# Tuning an antibody against an archaeal sulfur carrier

The target is the molybdopterin synthase sulfur carrier subunit from Archaea: MKITVKFFSEHRKVIGKEKIEMNISRDTKISDVLNILTEEYPELDKLRRSTLVSLNHEYTEMNKILKENDELAFFPPVGGG

The starting antibody Fv, with heavy (HC) and light (LC) chains each numbered sequentially: VH: QVQLVQSGAEVKKPGSSVKVSCKASGGALNDYPTSWVRQAPGQGLEWMGWIIIDYDVRNYAQKFQGRVIITADESSNTAYMELNSLKSEDTAVYYCAKSGNLDGYPYANYEDYVIAIWGQGTMVTVSS VL: DIVLTQTPLSLPVSLGDQASISCRSSQSVVNSNGNTGLHWYLQKPGQSPKLLIYKVSKRASGVPDRFSGSGSGTDFTLKISRVEAEDLGVYFCSQNLGLKPVTFGAGTKLELK

A model of the two together, with the target as the first chain:
């Protein structure tokens, strides 16, 4: 199934893109997506403890299961501007 | 200092919608959550949700999920709250309120956000 | 989720009295940093709420030192050492753990006898 992943601030700098599309299996959690991306972009591991997530523009937890056409975003805490 | 100025009072019929605006001056809204909180006459405070404008991310109180829409326009430094399918029990003063981190160190402390600056409130009266 | 119970709901006082307001949380309000996200607001008649005390015991800018907050676990207290006329209004406790849903107590009305 297909999802969109957006990145802001430091996460966008590490990925080098504002958004990507991913094909994932059923029962994939948001945390699994972050793990998959961290394998390709190891510098994400340095941001892991400061990573916040939204699903379809709503703030959520890493344990949510993804669905077809979901829009996911990873972003850091607000506080520097 | 950041100041929040809200749109004027409104009188609405049941079943209609209302959209309240909250404009910031003296600083940007986009750095911290902007919340909407309501207060029915003679009652307590009820949190409705927040938005972080930079990320277009929001969180709604379960009670209002499906009826409330919180949006923003970054270019005008303005947040909006729309409440649909109005009932008489939605008669209240609606406040916008900006969070901040009053102890300073920004990186490790998003859990330390506190609602600190309030708009003047917008009275919405729902009557038949 | 987190329910805050304030007592009393009404607190009649004379000017110069000491006042004490209780807030009890249905569950822990300690965040992952070890800070306690329990805050107090004062709403004076006809005004918006204003932050009074944050993180249990820290006074917001401009708040007189006659206001003090204390507590631990799930039990929290706001004290006013000598009530002045400008202190009259409704006091709300609030829990706020950052990006999670915020809740408020029902309020305590501080009013003259």
């Amino acid at each position: 199934m297909k999802i969109t992943v957006k990145f802001f601030s430091e996460h966008r700098k590490v990925i080098g893109k504002e958004k990507i599309e991913m094909n994932i299996s059923r029962d994939t959690k948001i945390s699994d997506v972050l793990n998959i991306l961290t394998e390709e972009y190891p510098e994400l591991d340095k941001l892991r403890r400061s990573t916040l997530v939204s699903l379809n523009h709503e703030y959520t937890e890493m344990n949510k299961i993804l669905k077809e056409n979901d829009e996911l975003a990873f972003f850091p805490p607000v506080g520097g501007g | 200092q950041v100041q929040l100025v809200q749109s004027g009072a409104e009188v609405k019929k049941p079943g209609s919608s209302v959209k309240v605006s909250c404009k910031a001056s003296g600083g940007a809204l986009n750095d911290y959550p902007t919340s909407w909180v309501r207060q029915a006459p003679g009652q307590g405070l009820e949190w409705m949700g927040w938005i972080i404008i930079d990320y277009d991310v929001r969180n709604y109180a379960q009670k209002f999920q499906g009826r409330v829409i919180i949006t923003a326009d970054e270019s005008s430094n303005t947040a909006y709250m729309e409440l649909n399918s109005l009932k008489s029990e939605d008669t209240a003063v609606y406040y916008c309120a900006k969070s901040g981190n009053l102890d300073g160190y920004p990186y490790a402390n998003y859990e330390d956000y506190v609602i600190a600056i309030w708009g003047q409130g917008t009275m919405v009266t729902v009557s038949s | 989720d987190i329910v805050l119970t304030q007592t009393p709901l009404s607190l009649p006082v004379s000017l110069g009295d000491q006042a004490s307001i209780s807030c009890r949380s249905s569950q822990s309000v300690v965040n992952s940093n070890g800070n306690t996200g329990l805050h107090w607001y004062l709403q004076k008649p006809g005004q918006s709420p204003k932050l009074l005390i944050y993180k249990v015991s820290k006074r917001a800018s401009g708040v007189p030192d006659r206001f003090s907050g204390s507590g631990s676990g799930t039990d929290f207290t706001l004290k006013i050492s000598r009530v002045e006329a400008e202190d009259l209004g409704v006091y709300f406790c609030s829990q706020n753990l950052g990006l999670k849903p915020v809740t408020f107590g029902a309020g305590t009305k501080l009013e003259l006898k």

Both the complexes and the binding outcomes drawn from them are computed predictions, not measurements.

## CDR-H2 and CDR-H3

Round 1 makes HC Tyr55Arg + Asp56Asn + Tyr110Glu. Tyr55 rests against target Phe8, Phe75 and Val78, Asp56 hydrogen-bonds to target His57, and Tyr110 lies on target Leu52 and Pro77. Does this loosen the antibody's hold?

Prediction: Yes, severely, so the starting design remains the current lead. The complex cannot be modeled reliably. Putting charges where two rings meet nonpolar surface is a likely cause, though the mutations are not tested separately.

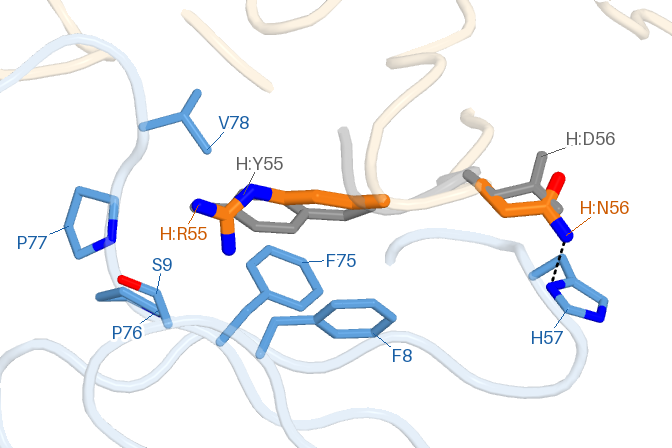
HC Tyr55Arg + Asp56Asn near target Phe8, His57 and Phe75, with old side chains gray, new ones orange and target residues blue. Only one of the repeated predictions is pictured each time, with dashes for its possible hydrogen bonds; some don't hold up in repeat predictions, and the text doesn't count them.

Round 2 tries HC Tyr107Leu, replacing a CDR-H3 ring that only grazes target Pro77. Should it be a priority to make?

Prediction: No particular reason; binding is about the same, and the current lead stays. Leucine brushes target Gly79 and Gly80, and HC Val57 picks up target Glu58. The ring apparently contributes little here.

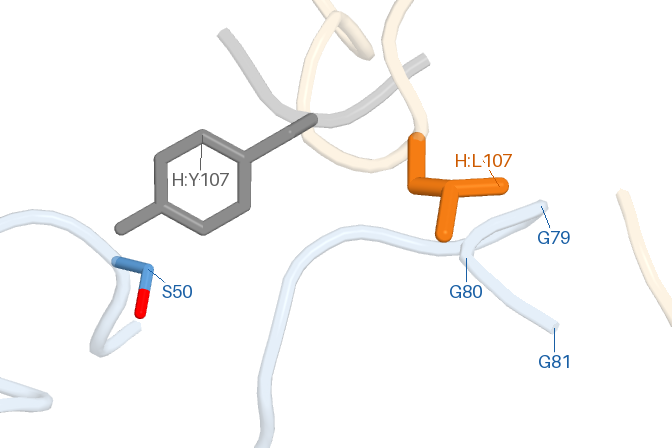
HC Tyr107Leu near target Gly79, Gly80 and Gly81.

Round 3 puts a charge in place of that same lightly touching ring, with HC Tyr107Asp. Is recognition compromised?

Prediction: No, it is essentially unaffected, and the current lead is kept. Aspartate makes no lasting contact, and LC Leu99 slips off target Leu52. Position 107 is probably exposed enough to accept either nonpolar or charged groups.

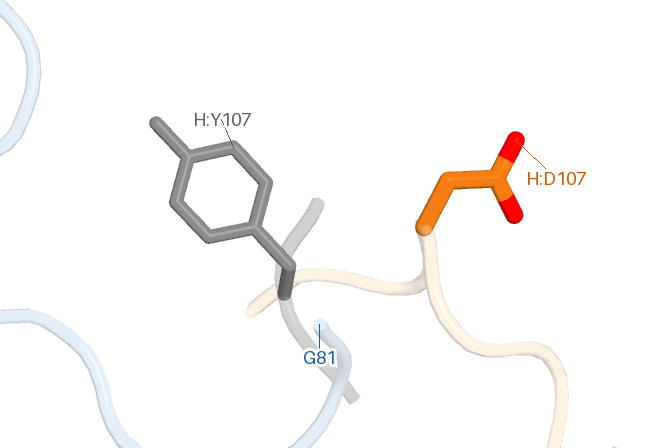
HC Tyr107Asp near target Gly81, with the old binder overlaid on the new pose.

## Around target Tyr59 and Phe75

Round 4 tests LC Leu99Trp in CDR-L3, where leucine touches target Leu52 and Tyr59. What is your best estimate: is binding strengthened, weakened or preserved?

Prediction: Weakened, so the mutation is dropped. Tryptophan keeps both partners and also reaches target Phe75 and Pro77. The contacts do not explain the loss, although the large ring may fit awkwardly. Touching more of the target need not help.

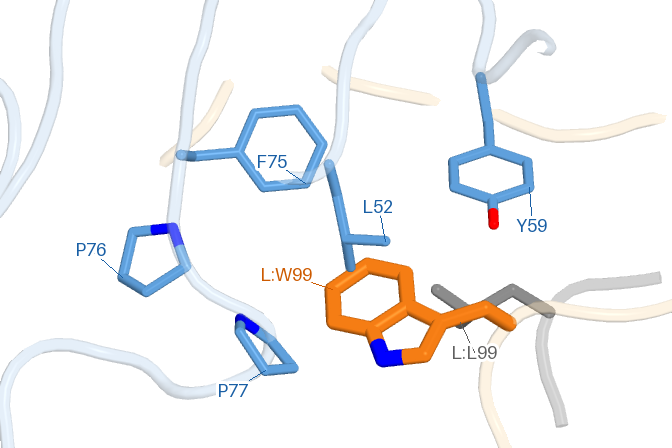
LC Leu99Trp among target Leu52, Tyr59, Phe75 and Pro77.

Round 5 combines HC Val57Met + Arg58Ile + Tyr107Asn. Val57 nestles against target Ser54, Tyr59 and Phe75. Arg58 pairs backbone to backbone with target His57 and Tyr59, and also lies against His57 with a further hydrogen bond to its backbone. Tyr107 skims target Pro77. Tighter, looser or the same?

Prediction: Much looser, and the set is discarded. No dependable binding geometry emerges. Since position 107 tolerates other changes, suspicion falls on the CDR-H2 pair, which may disturb the backbone pairing.

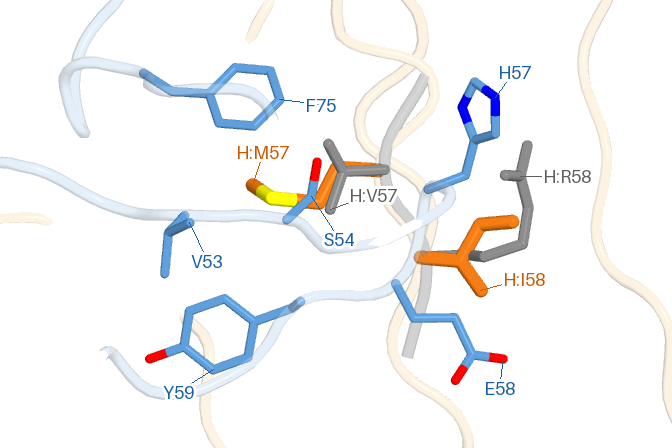
HC Val57Met + Arg58Ile beside target Ser54, His57, Tyr59 and Phe75.

Round 6 makes HC Asp54Glu + Tyr55Val + Asp56Ser. Asp54 grazes target Phe8, Tyr55 covers target Phe8, Phe75 and Val78, and Asp56 bonds to target His57. Is the hold reduced?

Prediction: Yes, and the current lead stands. Glu54 still grazes Phe8 and Ser56 keeps the His57 bonds, but Val55 misses Val78, and HC Arg58 loses its additional bond to the His57 backbone. Valine may be too small for this patch.

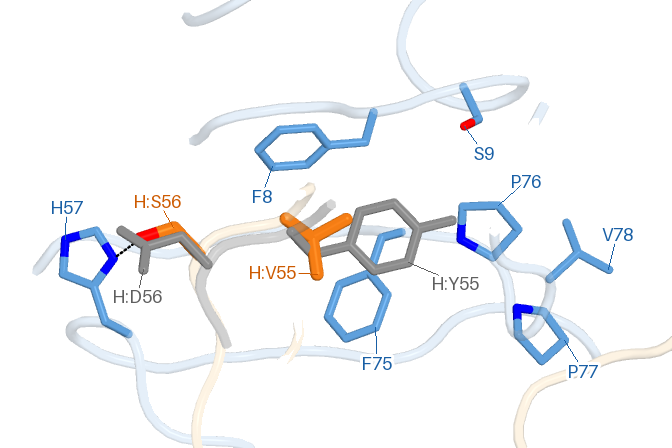
HC Tyr55Val + Asp56Ser near target Phe8, His57, Phe75 and Val78.

Round 7 joins HC Asp31Asn + HC Tyr107Phe + LC Leu99Ile. Asp31, in CDR-H1, lightly touches target Val78, Gly79 and Gly81. Tyr107 skims target Pro77, and Leu99 meets target Leu52 and Tyr59. Is this one worth prioritizing?

Prediction: No, pass it over; binding falls. Asn31 settles on Val78, Phe107 makes no stable contact, and Ile99 keeps leucine's partners. The contacts offer no clear cause, though the lost charge or isoleucine's different branching could matter.

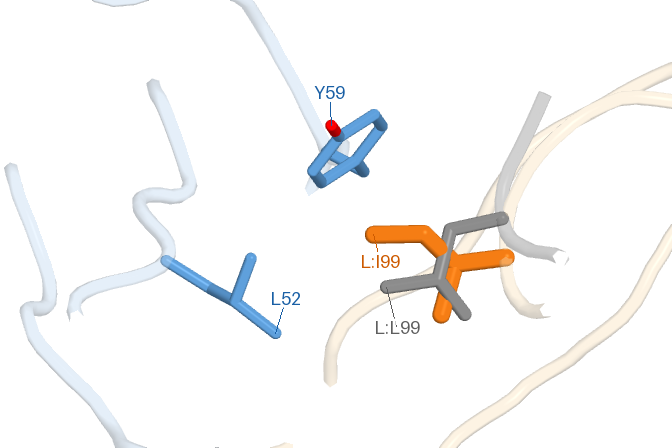
LC Leu99Ile beside target Leu52 and Tyr59.

Round 8 tries HC Ile52Val + HC Tyr55Phe + LC Leu99Thr. Ile52 brushes target Val78, Tyr55 sits on the target's Phe8, Phe75 and Val78 patch, and Leu99 spans target Leu52 and Tyr59. Does recognition suffer?

Prediction: Yes, and none is kept. Val52 loses touch, Thr99 retains only Tyr59, and HC Arg58 again loses its additional His57 bond. Phe55 adds target Pro76 and HC Tyr110 adds target Phe75, but these gains apparently cannot offset the losses.

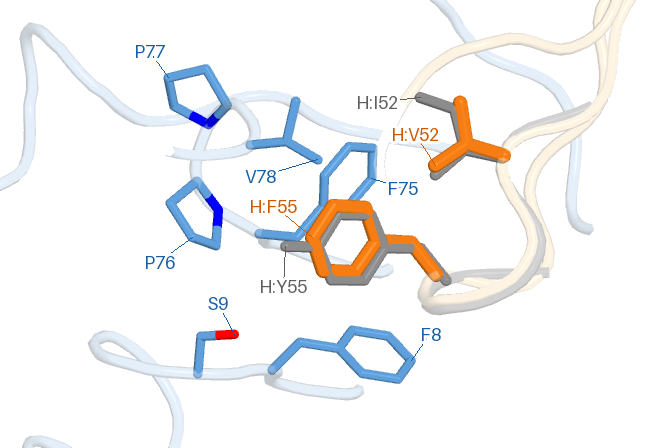
HC Tyr55Phe + Ile52Val near target Phe8, Phe75, Pro76 and Val78.

## Positions in and around the heavy-chain loops

Round 9 tests HC Ala108Ser, at a CDR-H3 position with no regular target contact. Would you expect binding to strengthen, weaken or hold?

Prediction: It holds about level, leaving the current lead in place. Serine makes no lasting contact either, so its hydroxyl presumably finds no partner on the target.

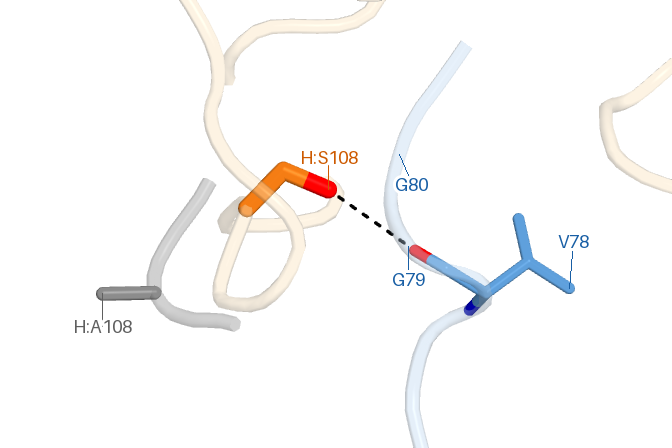
HC Ala108Ser near target Val78, Gly79 and Gly80, with the old binder overlaid on the new pose.

Round 10 isolates HC Asp54Thr, where aspartate just reaches target Phe8. Your verdict: tighter, looser or the same?

Prediction: About the same, so the current lead stays. Threonine touches Phe8 just as lightly, suggesting that the negative charge is dispensable.

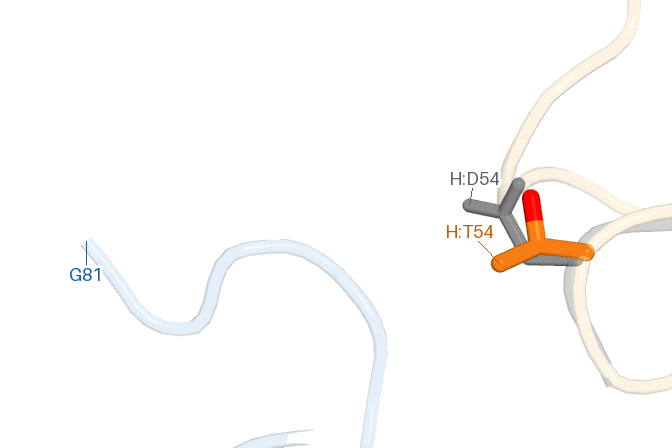
HC Asp54Thr near target Gly81.

Round 11 gives that position at the edge of target Phe8 a ring, with HC Asp54Phe. Does the grip slacken?

Prediction: No, it hardly changes, and the mutation is not adopted. Phenylalanine skims target Phe8 and Ser9, while HC Tyr55 gains a hydrogen bond to the target Pro76 backbone. Position 54 seems too peripheral for size to matter much.

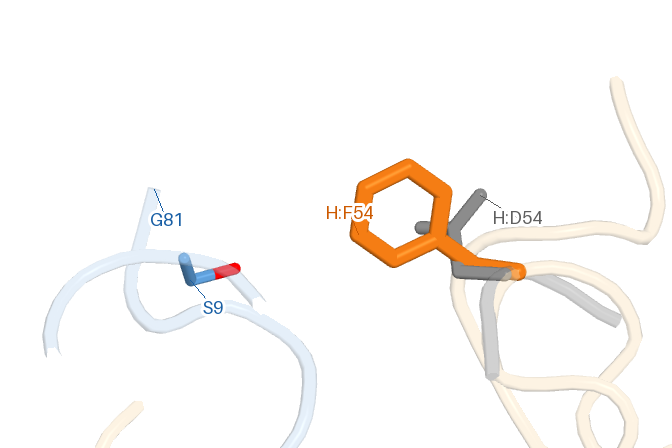
HC Asp54Phe near target Ser9 and Gly81.

Round 12 makes HC Tyr55Phe + Arg58Lys + Pro106Ala. Tyr55 covers target Phe8, Phe75 and Val78, Arg58 bonds to target His57 and Tyr59, and Pro106 has no steady partner. Should this go to the front of the queue?

Prediction: No, set it aside; binding falls. Phe55 loses Val78 and Ala106 grazes target Gly79. Lys58 keeps the backbone pairing but loses both the packing and the additional bond at His57. Lysine may be a poor substitute for arginine's flat guanidinium group, though the other mutations could contribute.

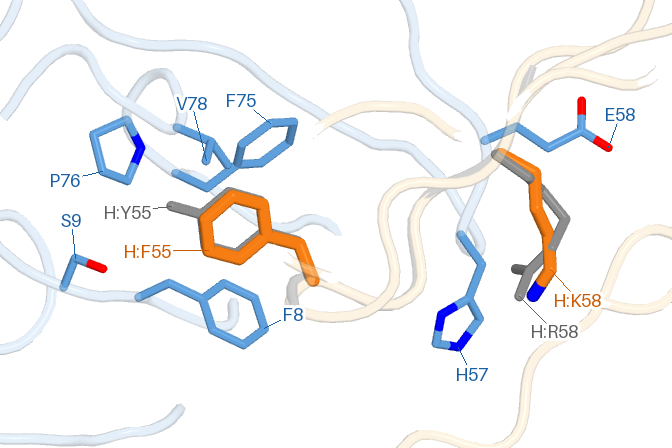
HC Tyr55Phe + Arg58Lys near target Phe8, His57 and Phe75.

Round 13 combines HC Pro106Asp + HC Ala108Asp + LC Leu97Val, all at positions without a persistent target contact. Is recognition compromised?

Prediction: No, it is about unchanged, and the current lead stays. The new residues also stay clear, probably leaving the charges in water. HC Tyr110 and LC Leu99 both release target Leu52, which therefore looks nonessential.

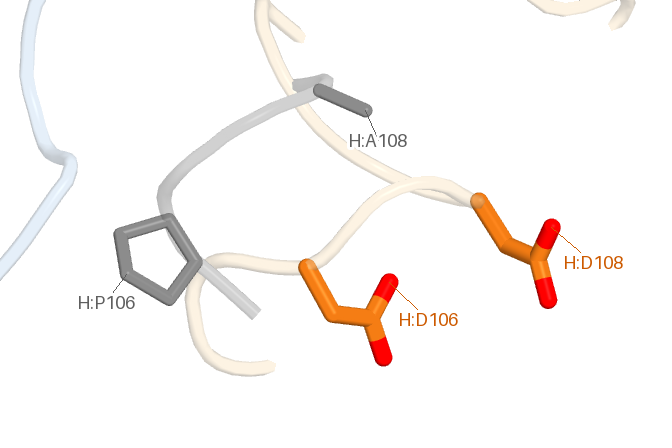
HC Ala108Asp + Pro106Asp, with the old binder overlaid on the new pose and no target residue close enough to draw.

## CDR-H1 and neighboring loops

Round 14 tries HC Leu29Phe in CDR-H1, where leucine has no lasting target contact. What is your estimate: strengthened, weakened or preserved?

Prediction: Strengthened, and this becomes the current lead. Phe29 has no steady target contact either, but HC Asp31 now lies against target Gly79 and bonds to the Gly80 backbone, and HC Tyr110 pairs with the target Pro77 backbone. The contacts with target Leu52 disappear, as does HC Tyr113's bond to target Val78. The larger ring probably acts indirectly, repositioning its loop toward the target's glycine tail.

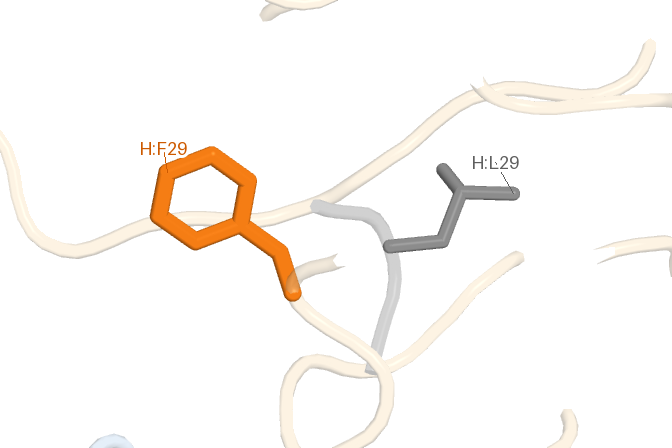
HC Leu29Phe, with no target residue close enough to draw.

Round 15 makes HC Asp31Ile. In the current lead, Asp31 touches target Gly79 and hydrogen-bonds to the backbones of Gly80 and Gly81. Tighter, looser or the same?

Prediction: Looser, so aspartate stays. Isoleucine keeps the Gly79 contact but loses the bonds. Glycine offers little besides backbone, which likely explains why a hydrogen-bonding side chain suits it better than a hydrocarbon.

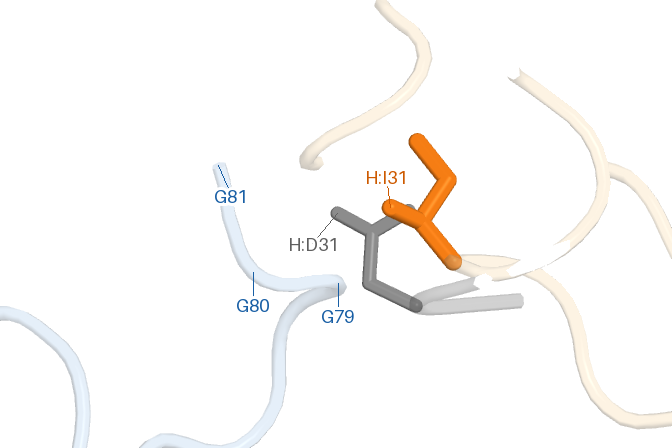
HC Asp31Ile beside target Gly79, Gly80 and Gly81.

Round 16 tests HC Asp31Glu + Tyr55Ala + Asp56Tyr. Asp31 bonds to the target's tail, Tyr55 rests on target Phe8 and Phe75, and Asp56 touches and bonds to target His57. Is the hold reduced?

Prediction: Yes, drastically, and the set is dropped. The modeled arrangement is too uncertain to read. Lengthening one acid, removing a ring and adding bulk beside His57 could each contribute.

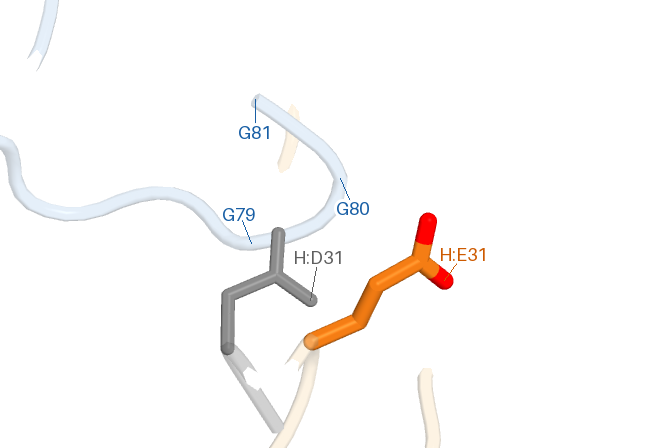
HC Asp31Glu near target Gly79, Gly80 and Gly81, with the variant overlaid on the earlier design's pose.

## The heavy-chain loops and CDR-L3

Round 17 combines HC Asp54Tyr + Ser99Gly + Asn109Tyr. Asp54 grazes target Phe8, Ser99 has no steady partner, and Asn109 lightly touches target Pro77 and Val78. Should it be prioritized?

Prediction: Yes; binding rises, and all three enter the current lead. Tyr54 still only grazes Phe8 and Gly99 stays clear, while Tyr109 packs against Pro77 and Val78. HC Phe29 and Tyr32 gain target Gly80, and HC Ala108 pairs with the target Gly79 backbone, although HC Gln65 loses its bond to target Glu58. A ring on nonpolar proline and valine is a plausible source of the gain, but Tyr109 is never tested alone.

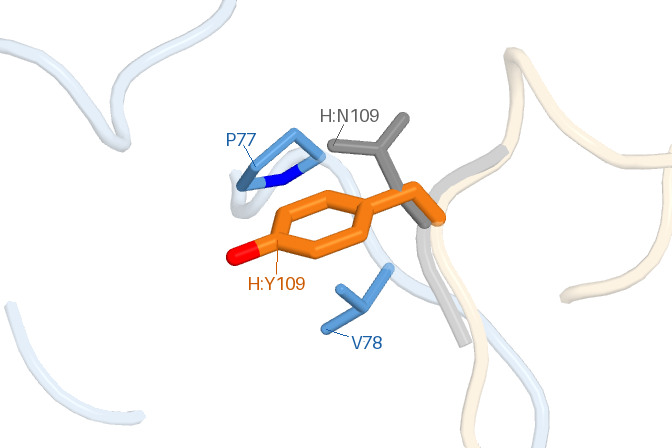
HC Asn109Tyr beside target Pro77 and Val78.

Round 18 makes HC Arg58Tyr + HC Tyr107Val + LC Leu99Phe. Arg58 bonds to target His57 and Tyr59, Tyr107 now lies on target Val78 and Gly80, and Leu99 touches target Tyr59. Is recognition compromised?

Prediction: Yes, heavily, so the current lead stands. Tyr58 keeps the backbone pairing and adds target Glu58 but lacks the additional His57 bond. Val107 only brushes Val78, and Phe99 adds target Leu52. HC Asp56 also loses a bond to His57, and HC Phe29 and Tyr32 leave Gly80. Disturbing the His57 region and the tail together may explain the large drop.

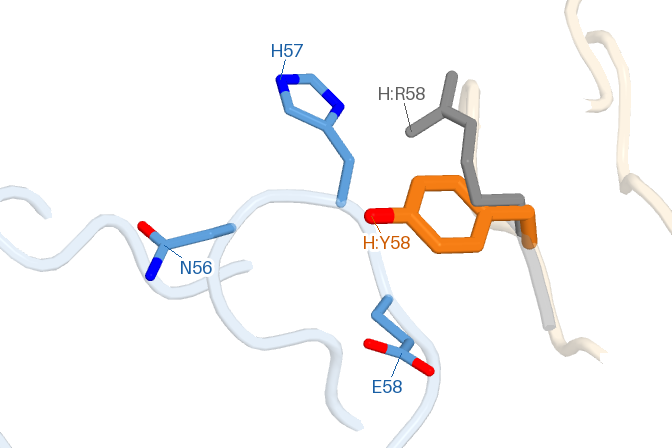
HC Arg58Tyr beside target Asn56, His57 and Glu58.

## What this target wants

The best design carries HC Leu29Phe + Asp54Tyr + Ser99Gly + Asn109Tyr and is predicted to bind far better than the start, with a confidently modeled interface: VH: QVQLVQSGAEVKKPGSSVKVSCKASGGAFNDYPTSWVRQAPGQGLEWMGWIIIYYDVRNYAQKFQGRVIITADESSNTAYMELNSLKSEDTAVYYCAKGGNLDGYPYAYYEDYVIAIWGQGTMVTVSS VL: DIVLTQTPLSLPVSLGDQASISCRSSQSVVNSNGNTGLHWYLQKPGQSPKLLIYKVSKRASGVPDRFSGSGSGTDFTLKISRVEAEDLGVYFCSQNLGLKPVTFGAGTKLELK

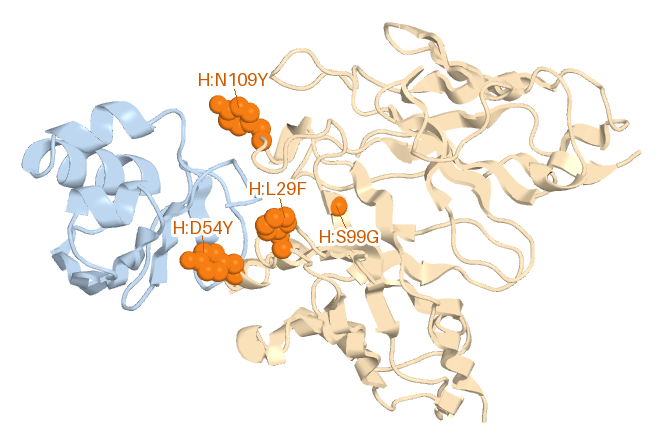
The final complex, with the target pale blue, the binder pale orange and side chains that differ from the start as orange spheres.

The predictions favor keeping CDR-H2 paired with the backbone at target His57 and Tyr59. That means compact HC Val57, HC Arg58 and a small hydrogen-bonding residue such as HC Asp56, with HC Tyr55 covering target Phe8 and Phe75. Every variant altering these positions is predicted to bind worse, though always with several mutations at once. Target Tyr59 is further covered by HC Trp50 and LC Leu99, where a medium nonpolar side chain is favored over tryptophan.

Along the target's tail, the models favor rings at HC 109 and 110 against Pro77 and Val78, hydrogen bonds from CDR-H3 and HC Asp31 to the exposed backbone, and HC Phe29 supporting CDR-H1. HC 54 tolerates varied side chains, as do HC 107 and 108 in the starting design, though both of those engage the tail in the final one.

The predictions argue against charging or shrinking the rings that cover nonpolar patches, making HC 31 hydrophobic, and adding bulk merely to touch more of the target.